Biochemist: The site has a tryptophan on a strand, with a short helix nearby. The target is a RimI-like acetylase, related to enzymes that acetylate ribosomal protein S18.

Target: MSLPAGYTSRPMVLEDAPLIAEQSAAYTSALLGFPKHSSEDVANYLRDPGINLTTDGWVVLAPDGQFAGSATAVTTNTHVNVDILSDHPAVLHWLLTQAEHRATDASGRAGTRSPTGPASSADATRPAGPTSPASSTDVGDLAFSARPAGAAGGAGELVVRVGVIRQDRLLPEVLLARGFVIGTSVQRMRIGFDGAVAAPTVPDGVVVRRGAPDEASRRAAHGVLVEAFKEQPGALPRPFEEWVESRESRSTFDWSMVTIVELDGQPVAVTECNDNFVSTDNCGYVGRLAVVPAARGRGLAKFLLRTAFAADAAAGRDGTILHVDSSNPTPAVALYTGVGMHPDLISDIWQRTSRPA

Starting binder: QKLKVNENQRQTLLHMLDTVESPSFKQGNNPELRSSIRSQGQELLRQAKEQAEESDDDDEEESEKLKSMFKKLFKNLDQ

Predicted starting complex, target first:
């Protein structure tokens, strides 16, 4: 499928971030009444070490040289995540064709590739992409459902995933024409603060470590994530070195925003917080929340959430935000509603299996 | 026949209905879109029947709503 006459394309570069952020803000404001992403959010996404922009990103220009669309297609162990932005159906179709070709190439190589290659090292918890209001939005820190056997639709096949804000009526029509269906949804959850928020009482026997300033504490946090999600392969963090690099590549993250809970000298629970939503919403963000199986049922998840709320309120934030996948086999929605959070944005994840040609 | 879908399937069906009921679809000649929606709608209907057979949960009101939605979908595709 070719672009309309006079339209051109080029590989995406990091310097496109301000342009993409401006175009994304215009698009999302039209749908939602407010912009979803800052220029900083877009730049953080494009800097993620899991993205090779020369092969995984495209910009489309109209005949007059103005922005007509963009996309990224980033391969994880089980999926190719597509971020796509355009209001032009023919450009959307062209960009999706590029992403599907990329998924087919990755799918074919996955059948012959070492498990330690770039595709096998892709982080299923990768941050949401900046170019589609719904696609890969900060859900990269929340697991999609556990990868089923044959998640790629057969030997060497990957599932192509496109996130779409539920209010969007353009992109779903294009996706339907290309054989996509909704496979899951992601809810953005929010709590607003009416004033001071009391810090929760530290439970008996719990030691709280604020921050992860050294390698030992970072390995402890990473170890909790691995243990908590060992039965959910799609939720596992990237290998330690890549996990650290992905966090340190983000201007809205600092290691002081990690909280580790210990019982009997053992790390058993963690939150990773960040400032991804400060510029757009004046809210703190919980990127990851994990409790190891042996420590569940002790109220540690609620304690960590209330700790984050209190810290965000003390920092002058108007609330706290997080995302939850509705297909998560550990149903977290009841936890979040139980501490006073409510959904304020829903994104549908449209899926199609790629096939080797 | 009884029908049962999960929430994701329901949302896909709603988008299909929105598409086939739109003025642009009714006025347009888009054989690829029409064929894709028909194929996906037929597969979704097959899944809805299978899921209802596997379930002990009998929600007759929901099943009747789903039957009406599928009938409307295929009627619009046949026009």
């Amino acid at each position: 499928m070719s672009l309309p006459a006079g339209y051109t394309s080029r590989p995406m570069v990091l310097e496109d971030a301000p342009l993409i952020a401006e175009q994304s803000a215009a698009y999302t404001s039209a749908l939602l009444g407010f912009p979803k992403h800052s220029s900083e959010d877009v730049a953080n996404y494009l800097r993620d070490p899991g993205i090779n922009l020369t092969t995984d990103g495209w910009v489309v220009l109209a005949p007059d040289g103005q922005f007509a669309g963009s996309a990224t297609a980033v391969t994880t162990n089980t999926h190719v995540n597509v971020d796509i932005l355009s209001d032009h159906p023919a450009v959307l179709h062209w960009l999706l064709t590029q992403a599907e070709h990329r998924a087919t190439d990755a799918s074919g190589r996955a059948g012959t590739r070492s498990p330690t290659g770039p595709a096998s090292s892709a982080d299923a918890t990768r941050p949401a992409g900046p170019t589609s209001p719904a696609s890969s939005t900060d859900v990269g820190d929340l697991a999609f459902s556990a990868r089923p056997a044959g998640a790629a639709g057969g030997a060497g096949e990957l599932v192509v995933r496109v996130g779409v804000i539920r209010q969007d009526r353009l992109l779903p029509e294009v996706l339907l024409a290309r054989g996509f269906v909704i496979g899951t949804s992601v809810q953005r959850m929010r709590i607003g603060f009416d004033g001071a928020v009391a810090a929760p009482t530290v439970p008996d026997g719990v030691v709280v470590r604020r921050g992860a300033p050294d390698e030992a504490s970072r390995r402890a946090a990473h170890g909790v994530l691995v243990e908590a999600f060992k039965e959910q392969p799609g939720a596992l963090p990237r290998p330690f070195e890549e996990w650290v690099e992905s966090r340190e590549s983000r201007s809205t993250f600092d290691w002081s925003m990690v909280t580790i809970v210990e019982l009997d000298g053992q790390p058993v629970a963690v939150t990773e917080c960040n400032d991804n939503f400060v510029s757009t919403d004046n809210c703190g963000y919980v990127g990851r929340l994990a409790v190891v199986p042996a420590a569940r049922g002790r109220g540690l998840a609620k304690f960590l959430l209330r700790t984050a709320f209190a810290a965000d309120a003390a920092a002058g934030r108007d609330g706290t935000i997080l995302h939850v996948d509705s297909s998560n086999p550990t149903p977290a929605v009841a936890l979040y509603t139980g501490v006073g959070m409510h959904p304020d944005l829903i994104s549908d994840i449209w899926q199609r299996t790629s096939r080797p040609a | 026949q009884k029908l049962k879908v999960n929430e994701n399937q329901r949302q896909t069906l709603l988008h299909m209905l929105d598409t086939v009921e739109s003025p642009s679809f009714k006025q347009g000649n888009n054989p690829e879109l029409r064929s894709s929606i028909r194929s996906q709608g037929q597969e979704l209907l097959r899944q809805a029947k299978e899921q209802a057979e596997e379930s002990d949960d009998d929600d007759e009101e929901e099943s009747e709503k789903l039957k009406s939605m599928f009938k409307k979908l295929f009627k619009n595709l046949d026009q």

How do they meet?

Structural biologist: Binder helix 1 lies across the target's strands, including W350, while binder helix 3 meets the target helix carrying E173, L176 and A177. Every structure and every effect on binding here is a model's prediction, not a measurement.

Biochemist: What does N8A do to the binder?

Structural biologist: It ranks lower. Binder N8, in helix 1, rests against target I182, G183 and T184 and hydrogen-bonds to the G183 backbone. Alanine loses that bond and the T184 contact, which probably explains the drop.

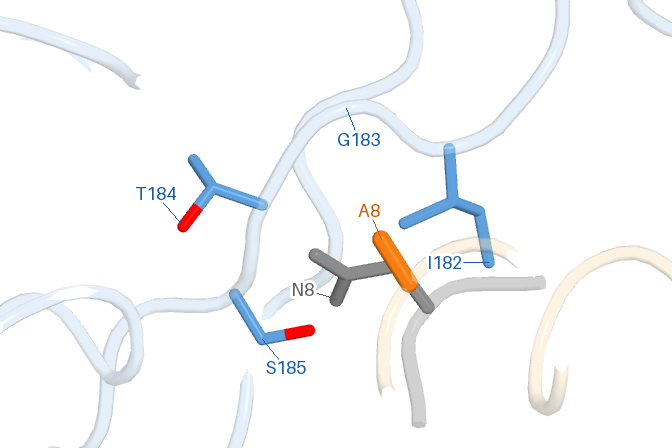
Binder change N8A beside target I182, G183 and T184, with the old side chain gray, the new one orange and target residues blue. Throughout, dashed lines are the polar contacts of just the one model drawn; a bond that most other predictions lack is treated as absent in the text.

Biochemist: And N8H+M16D+I37V?

Structural biologist: This mutant ranks far lower, and the model cannot place it reliably. In the starting binder, M16 in helix 1 lies against target L176, which I37 in helix 3 grazes. Aspartate may suit that hydrophobic spot poorly, but no single change can be blamed.

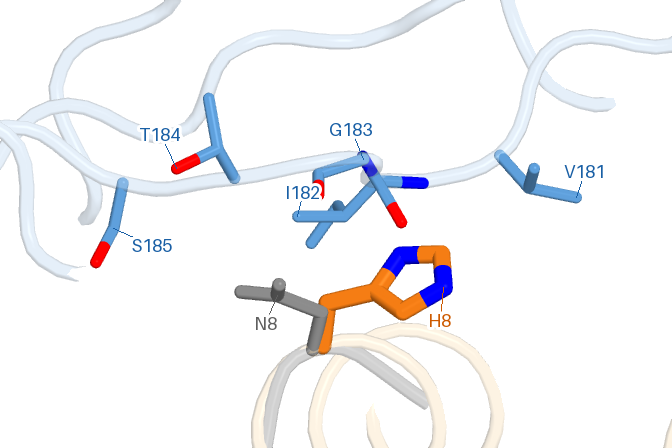
N8H near target I182, G183 and T184, with the mutant overlaid on the earlier pose.

Biochemist: What about H15K?

Structural biologist: It outperforms the start in silico and becomes the running best. Binder H15, in helix 1, sits against target P172 and W350. Lysine keeps both contacts and adds hydrogen bonds to the backbone of target R166 and D168. Its long stem and charged tip seem to suit a ring-lined patch with a polar rim.

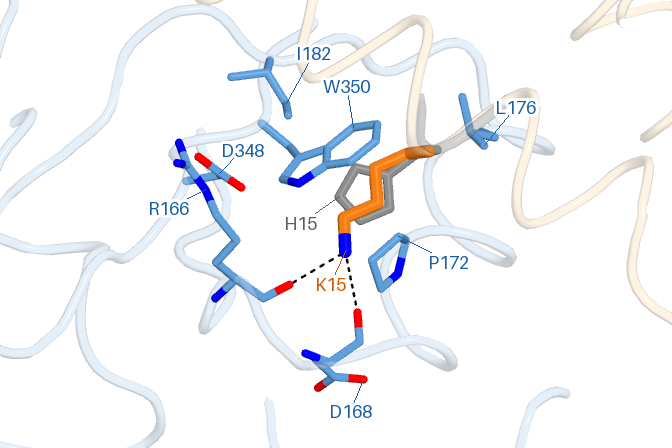
H15K among target R166, D168, P172 and W350.

Biochemist: On that background, K15H+D18E+E53A?

Structural biologist: The modelled interface deteriorates. Restoring histidine gives up the lysine's backbone bonds, a plausible cause, though not isolated here. Binder E18 keeps the salt bridge D18 makes with target R169, and position 53 has no stable contact either way. Binder I37 and Q40 also lose their contacts with target L176.

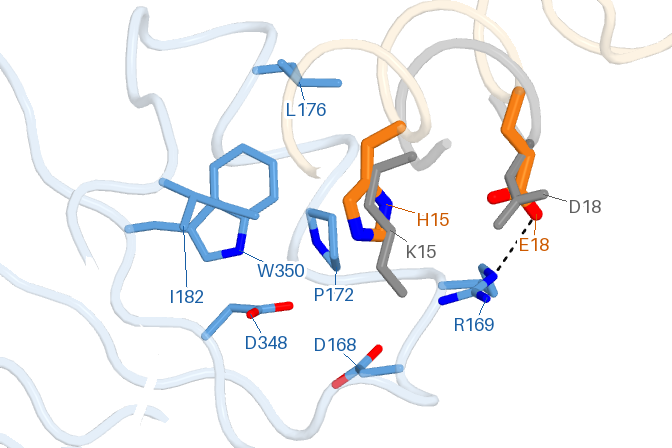
K15H and D18E near target D168, R169, P172 and W350.

Biochemist: How does Q40D fare?

Structural biologist: It is far less likely to bind, by the model, which finds no dependable arrangement. Binder Q40, in helix 3, hydrogen-bonds to the target's L176 backbone and touches G179. Aspartate cannot donate that bond, and its negative charge may be unwelcome near backbone carbonyls.

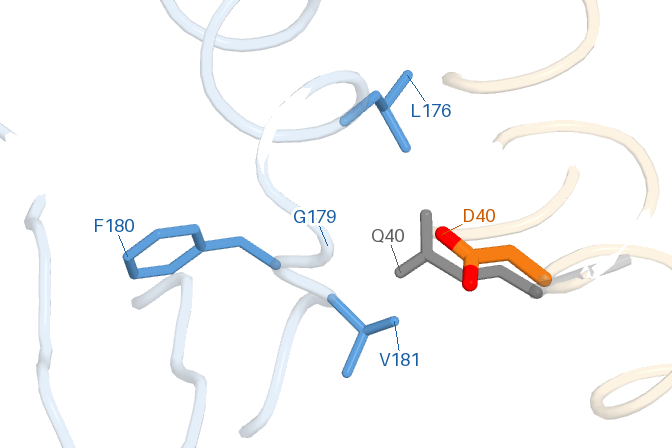
Q40D near target L176 and G179, with the mutant superimposed on the earlier pose.

Biochemist: Take N8M+T12A+Q40M.

Structural biologist: That underperforms badly in silico, leaving its placement uncertain. In the running best, binder T12 in helix 1 touches target V181 and bonds to the I182 backbone. All three changes remove side chains that bond to target backbone, so their effects cannot be separated.

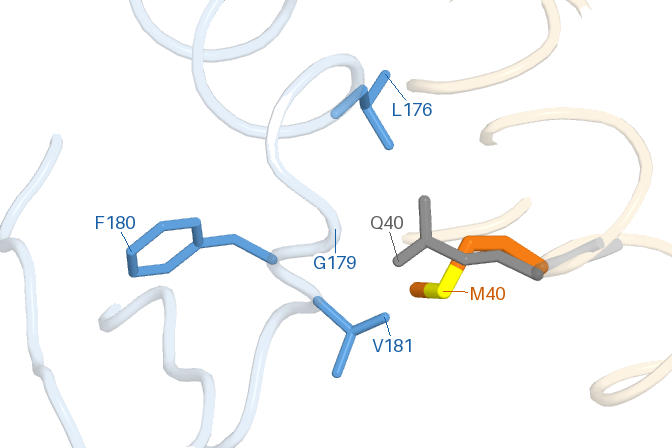
Q40M beside target L176, G179 and V181, with the mutant overlaid on the earlier pose.

Biochemist: And D18E+T19R+Q40M?

Structural biologist: It ranks far below the running best, without a trustworthy pose. Binder T19, in helix 1, rests against target E173. Arginine could in principle pair with that acid, but it is much bulkier, and methionine again removes Q40's polar tip. The cause stays unresolved.

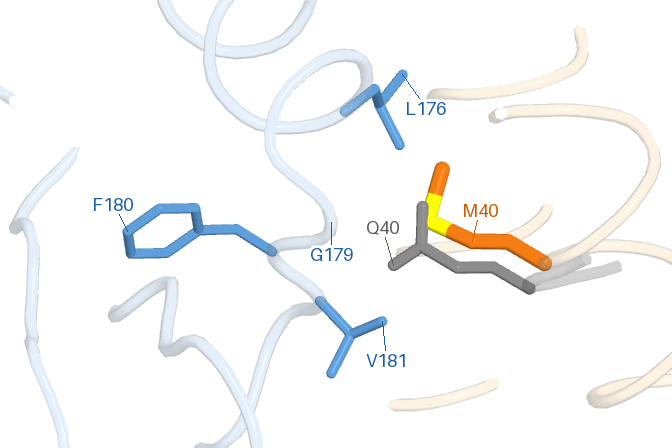
Q40M with target L176, G179 and V181.

Biochemist: What happens with N8S+M16A+Q40R?

Structural biologist: It is expected to reduce affinity sharply. Binder S8 keeps the bond to target G183 but loses T184. Target L176 is largely abandoned: binder A16 only grazes it, R40 loses the backbone bond, and L33 and I37 lose contact. That plausibly outweighs a new bond from binder S36 to the target's A177 backbone.

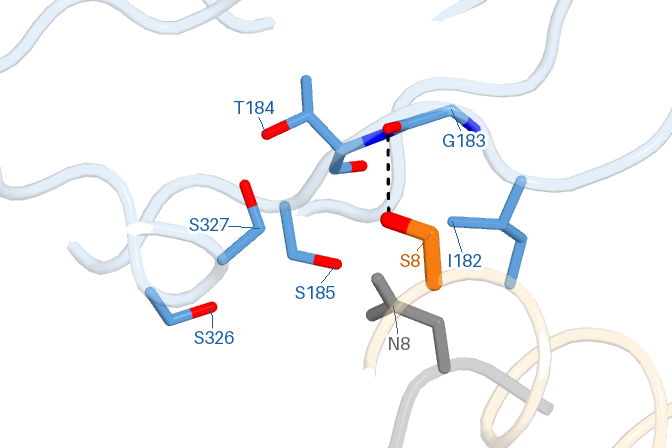
N8S beside target I182, G183 and T184.

Biochemist: Next, D18E+L33V+Q40T?

Structural biologist: The modelled interface deteriorates greatly. Binder L33, in helix 3, spans target E173, L176 and A177, whereas the shorter valine reaches only A177. Binder T40 loses the L176 bond and just brushes target G179 and V181. Binder E18 still pairs with R169, and S36 gains the A177 bond. Reduced packing may matter, but no change is isolated.

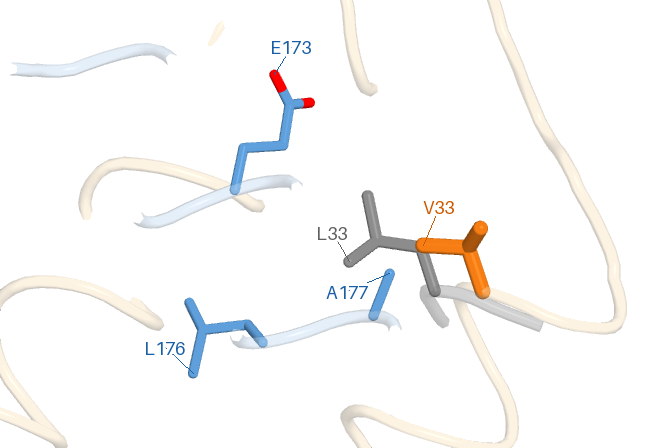
L33V facing target E173, L176 and A177.

Biochemist: How about K15M+L33V+Q40H?

Structural biologist: By the model, binding is much less likely, and no convincing pose emerges. Methionine resembles the lysine's stem without its charged tip, valine shortens L33, and histidine replaces Q40's flexible amide with a ring. Any of these could contribute.

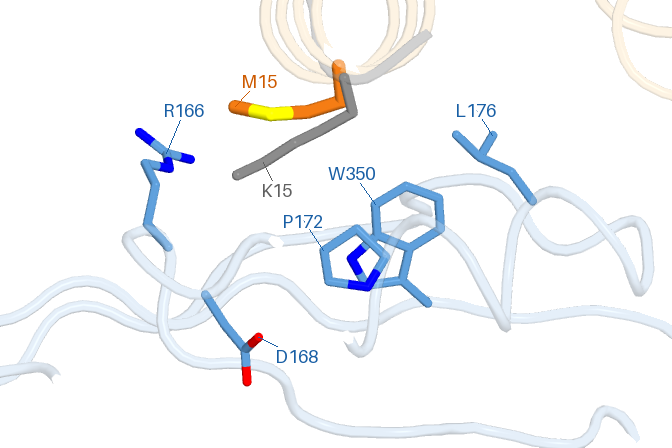
K15M near target R166, D168, P172 and W350, with the mutant superimposed on the earlier pose.

Biochemist: What does K2R do?

Structural biologist: It ranks about level, so the running best stands. Binder position 2 lies in a loop, where neither side chain makes lasting contact with the target.

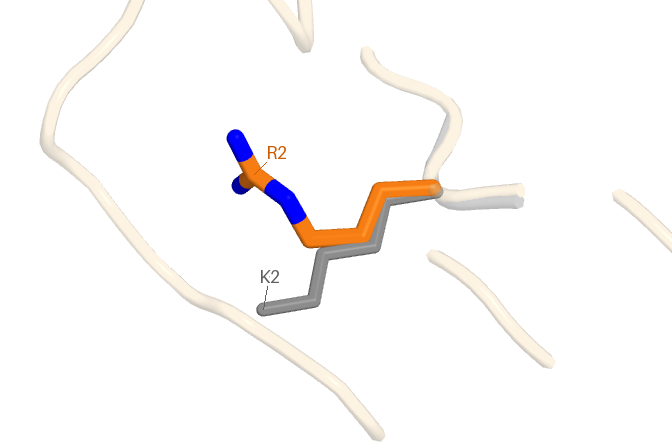
K2R with the old binder overlaid on the new pose and no target residue close enough to draw.

Biochemist: And the same change at the interface, K15R?

Structural biologist: Predicted affinity is essentially unchanged, and lysine stays. Arginine still lies against target P172 and W350, but lacks the backbone bonds and approaches the like-charged target R169. This suggests that a long, positive side chain matters more than those particular bonds.

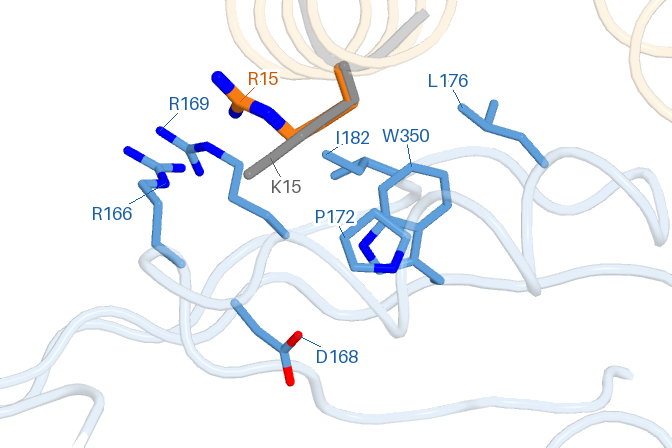
K15R among target R166, R169, P172 and W350.

Biochemist: What about L33E?

Structural biologist: The mutant underperforms in silico. Glutamate retains target A177, but loses the leucine's packing against E173 and L176 and brings a negative charge close to E173. Both repulsion and lost packing probably contribute.

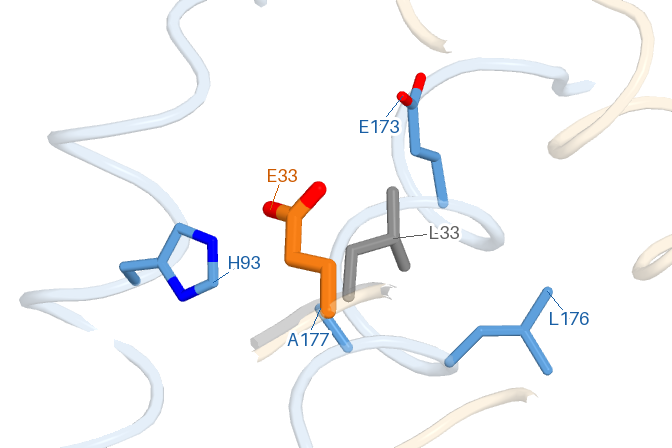
L33E near target E173, L176 and A177.

Biochemist: And T19V+Q40T+E62H?

Structural biologist: The modelled interface improves, making this the running best, with K15 retained. Binder V19 touches target E173 as threonine did, and position 62, in helix 4, makes no persistent contact before or after. Binder T40 gives up the L176 bond and only skims target V181, so that bond is evidently dispensable here. Binder S36 gains a bond to the A177 backbone, while I37 leaves L176. The S36 bond also appears in poorer mutants, so the contacts do not readily explain the gain, and no change can be credited alone.

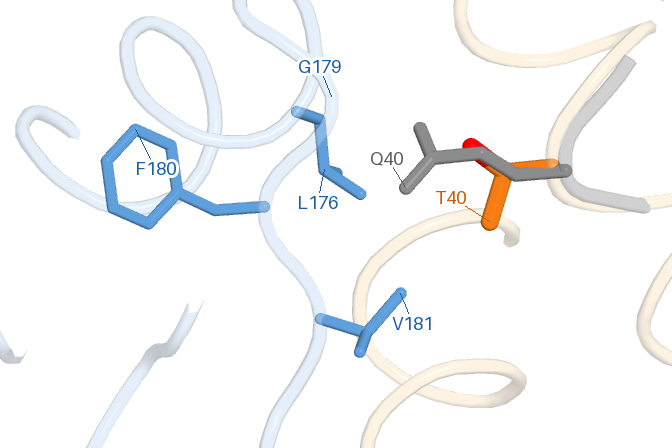
Q40T beside target L176, G179 and V181.

Biochemist: From there, K15D?

Structural biologist: A large loss of affinity is predicted. Binder K15 here bonds to the target's R166 backbone and lies against P172 and W350. Aspartate keeps only W350 and sits near the like-charged target D348, while binder Q11 gains contact with I182. Short and negative appears to be the opposite of what this patch favors.

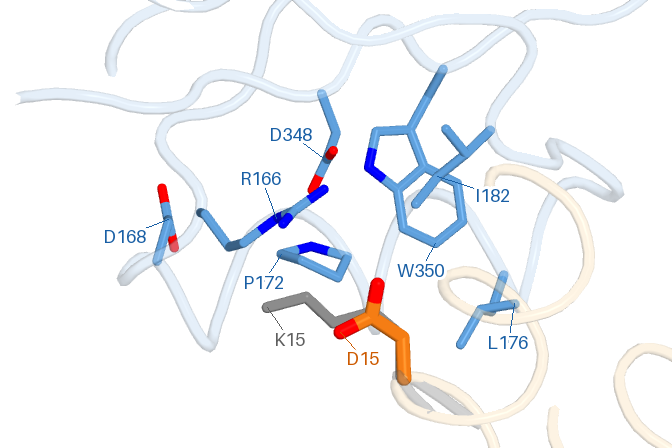
K15D among target R166, P172, D348 and W350.

Biochemist: What about T12V+L33E+S36A?

Structural biologist: It ranks far lower, and the model settles on no reliable pose. Valine removes the hydroxyl that binder T12 offers the target's I182 backbone, and alanine removes the one S36 offers L176 and A177. Glutamate repeats a change that is unfavorable alone, but the share of each is unknown.

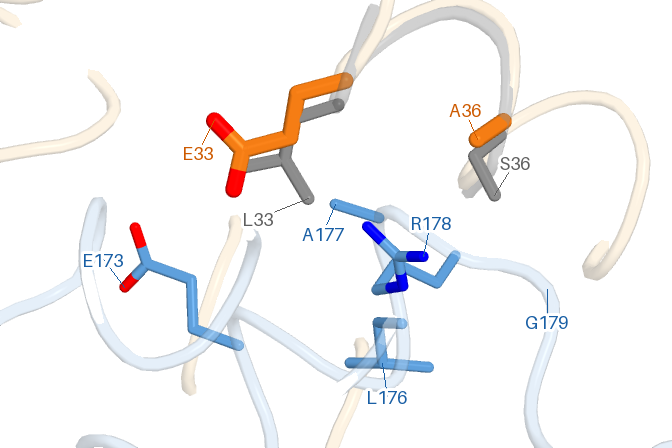
S36A and L33E near target E173, L176 and A177, with the mutant overlaid on the earlier pose.

Biochemist: Which design comes out best overall?

Structural biologist: The one carrying H15K+T19V+Q40T+E62H. It ranks far above the start, and its interface is predicted with confidence.

Final binder: QKLKVNENQRQTLLKMLDVVESPSFKQGNNPELRSSIRSTGQELLRQAKEQAEESDDDDEEHSEKLKSMFKKLFKNLDQ

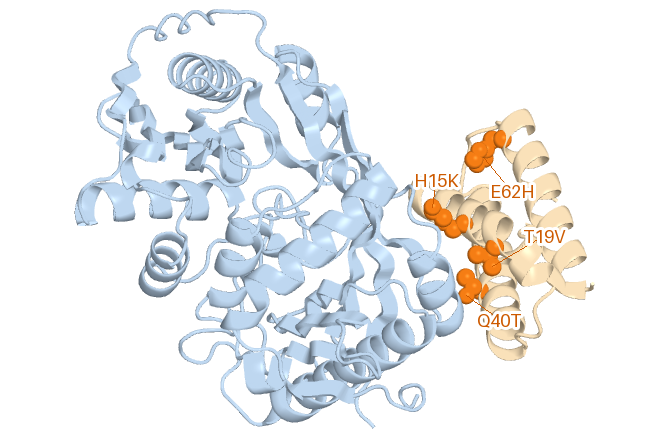
The whole final complex, with the target pale blue, the binder pale orange and side chains that differ from the start as orange spheres.

Biochemist: So what does this target want from a binder?

Structural biologist: The predictions favor a long, positive side chain at binder position 15, lysine or arginine, against target P172 and W350. They also favor asparagine at 8, bonding to the G183 backbone, and leucine at 33, against the target helix.

The best design keeps small hydroxyl side chains at 12 and 36 for backbone bonds, and methionine at 16 against target L176, though these positions are only changed in combinations. Binder Q11 against target R166 and V19 against E173 complete the interface, and position 40 can accept threonine in the right company.

The clearest things to avoid are alanine at 8 and acidic side chains at 15, 33 or 40, each of which is predicted to weaken binding on its own.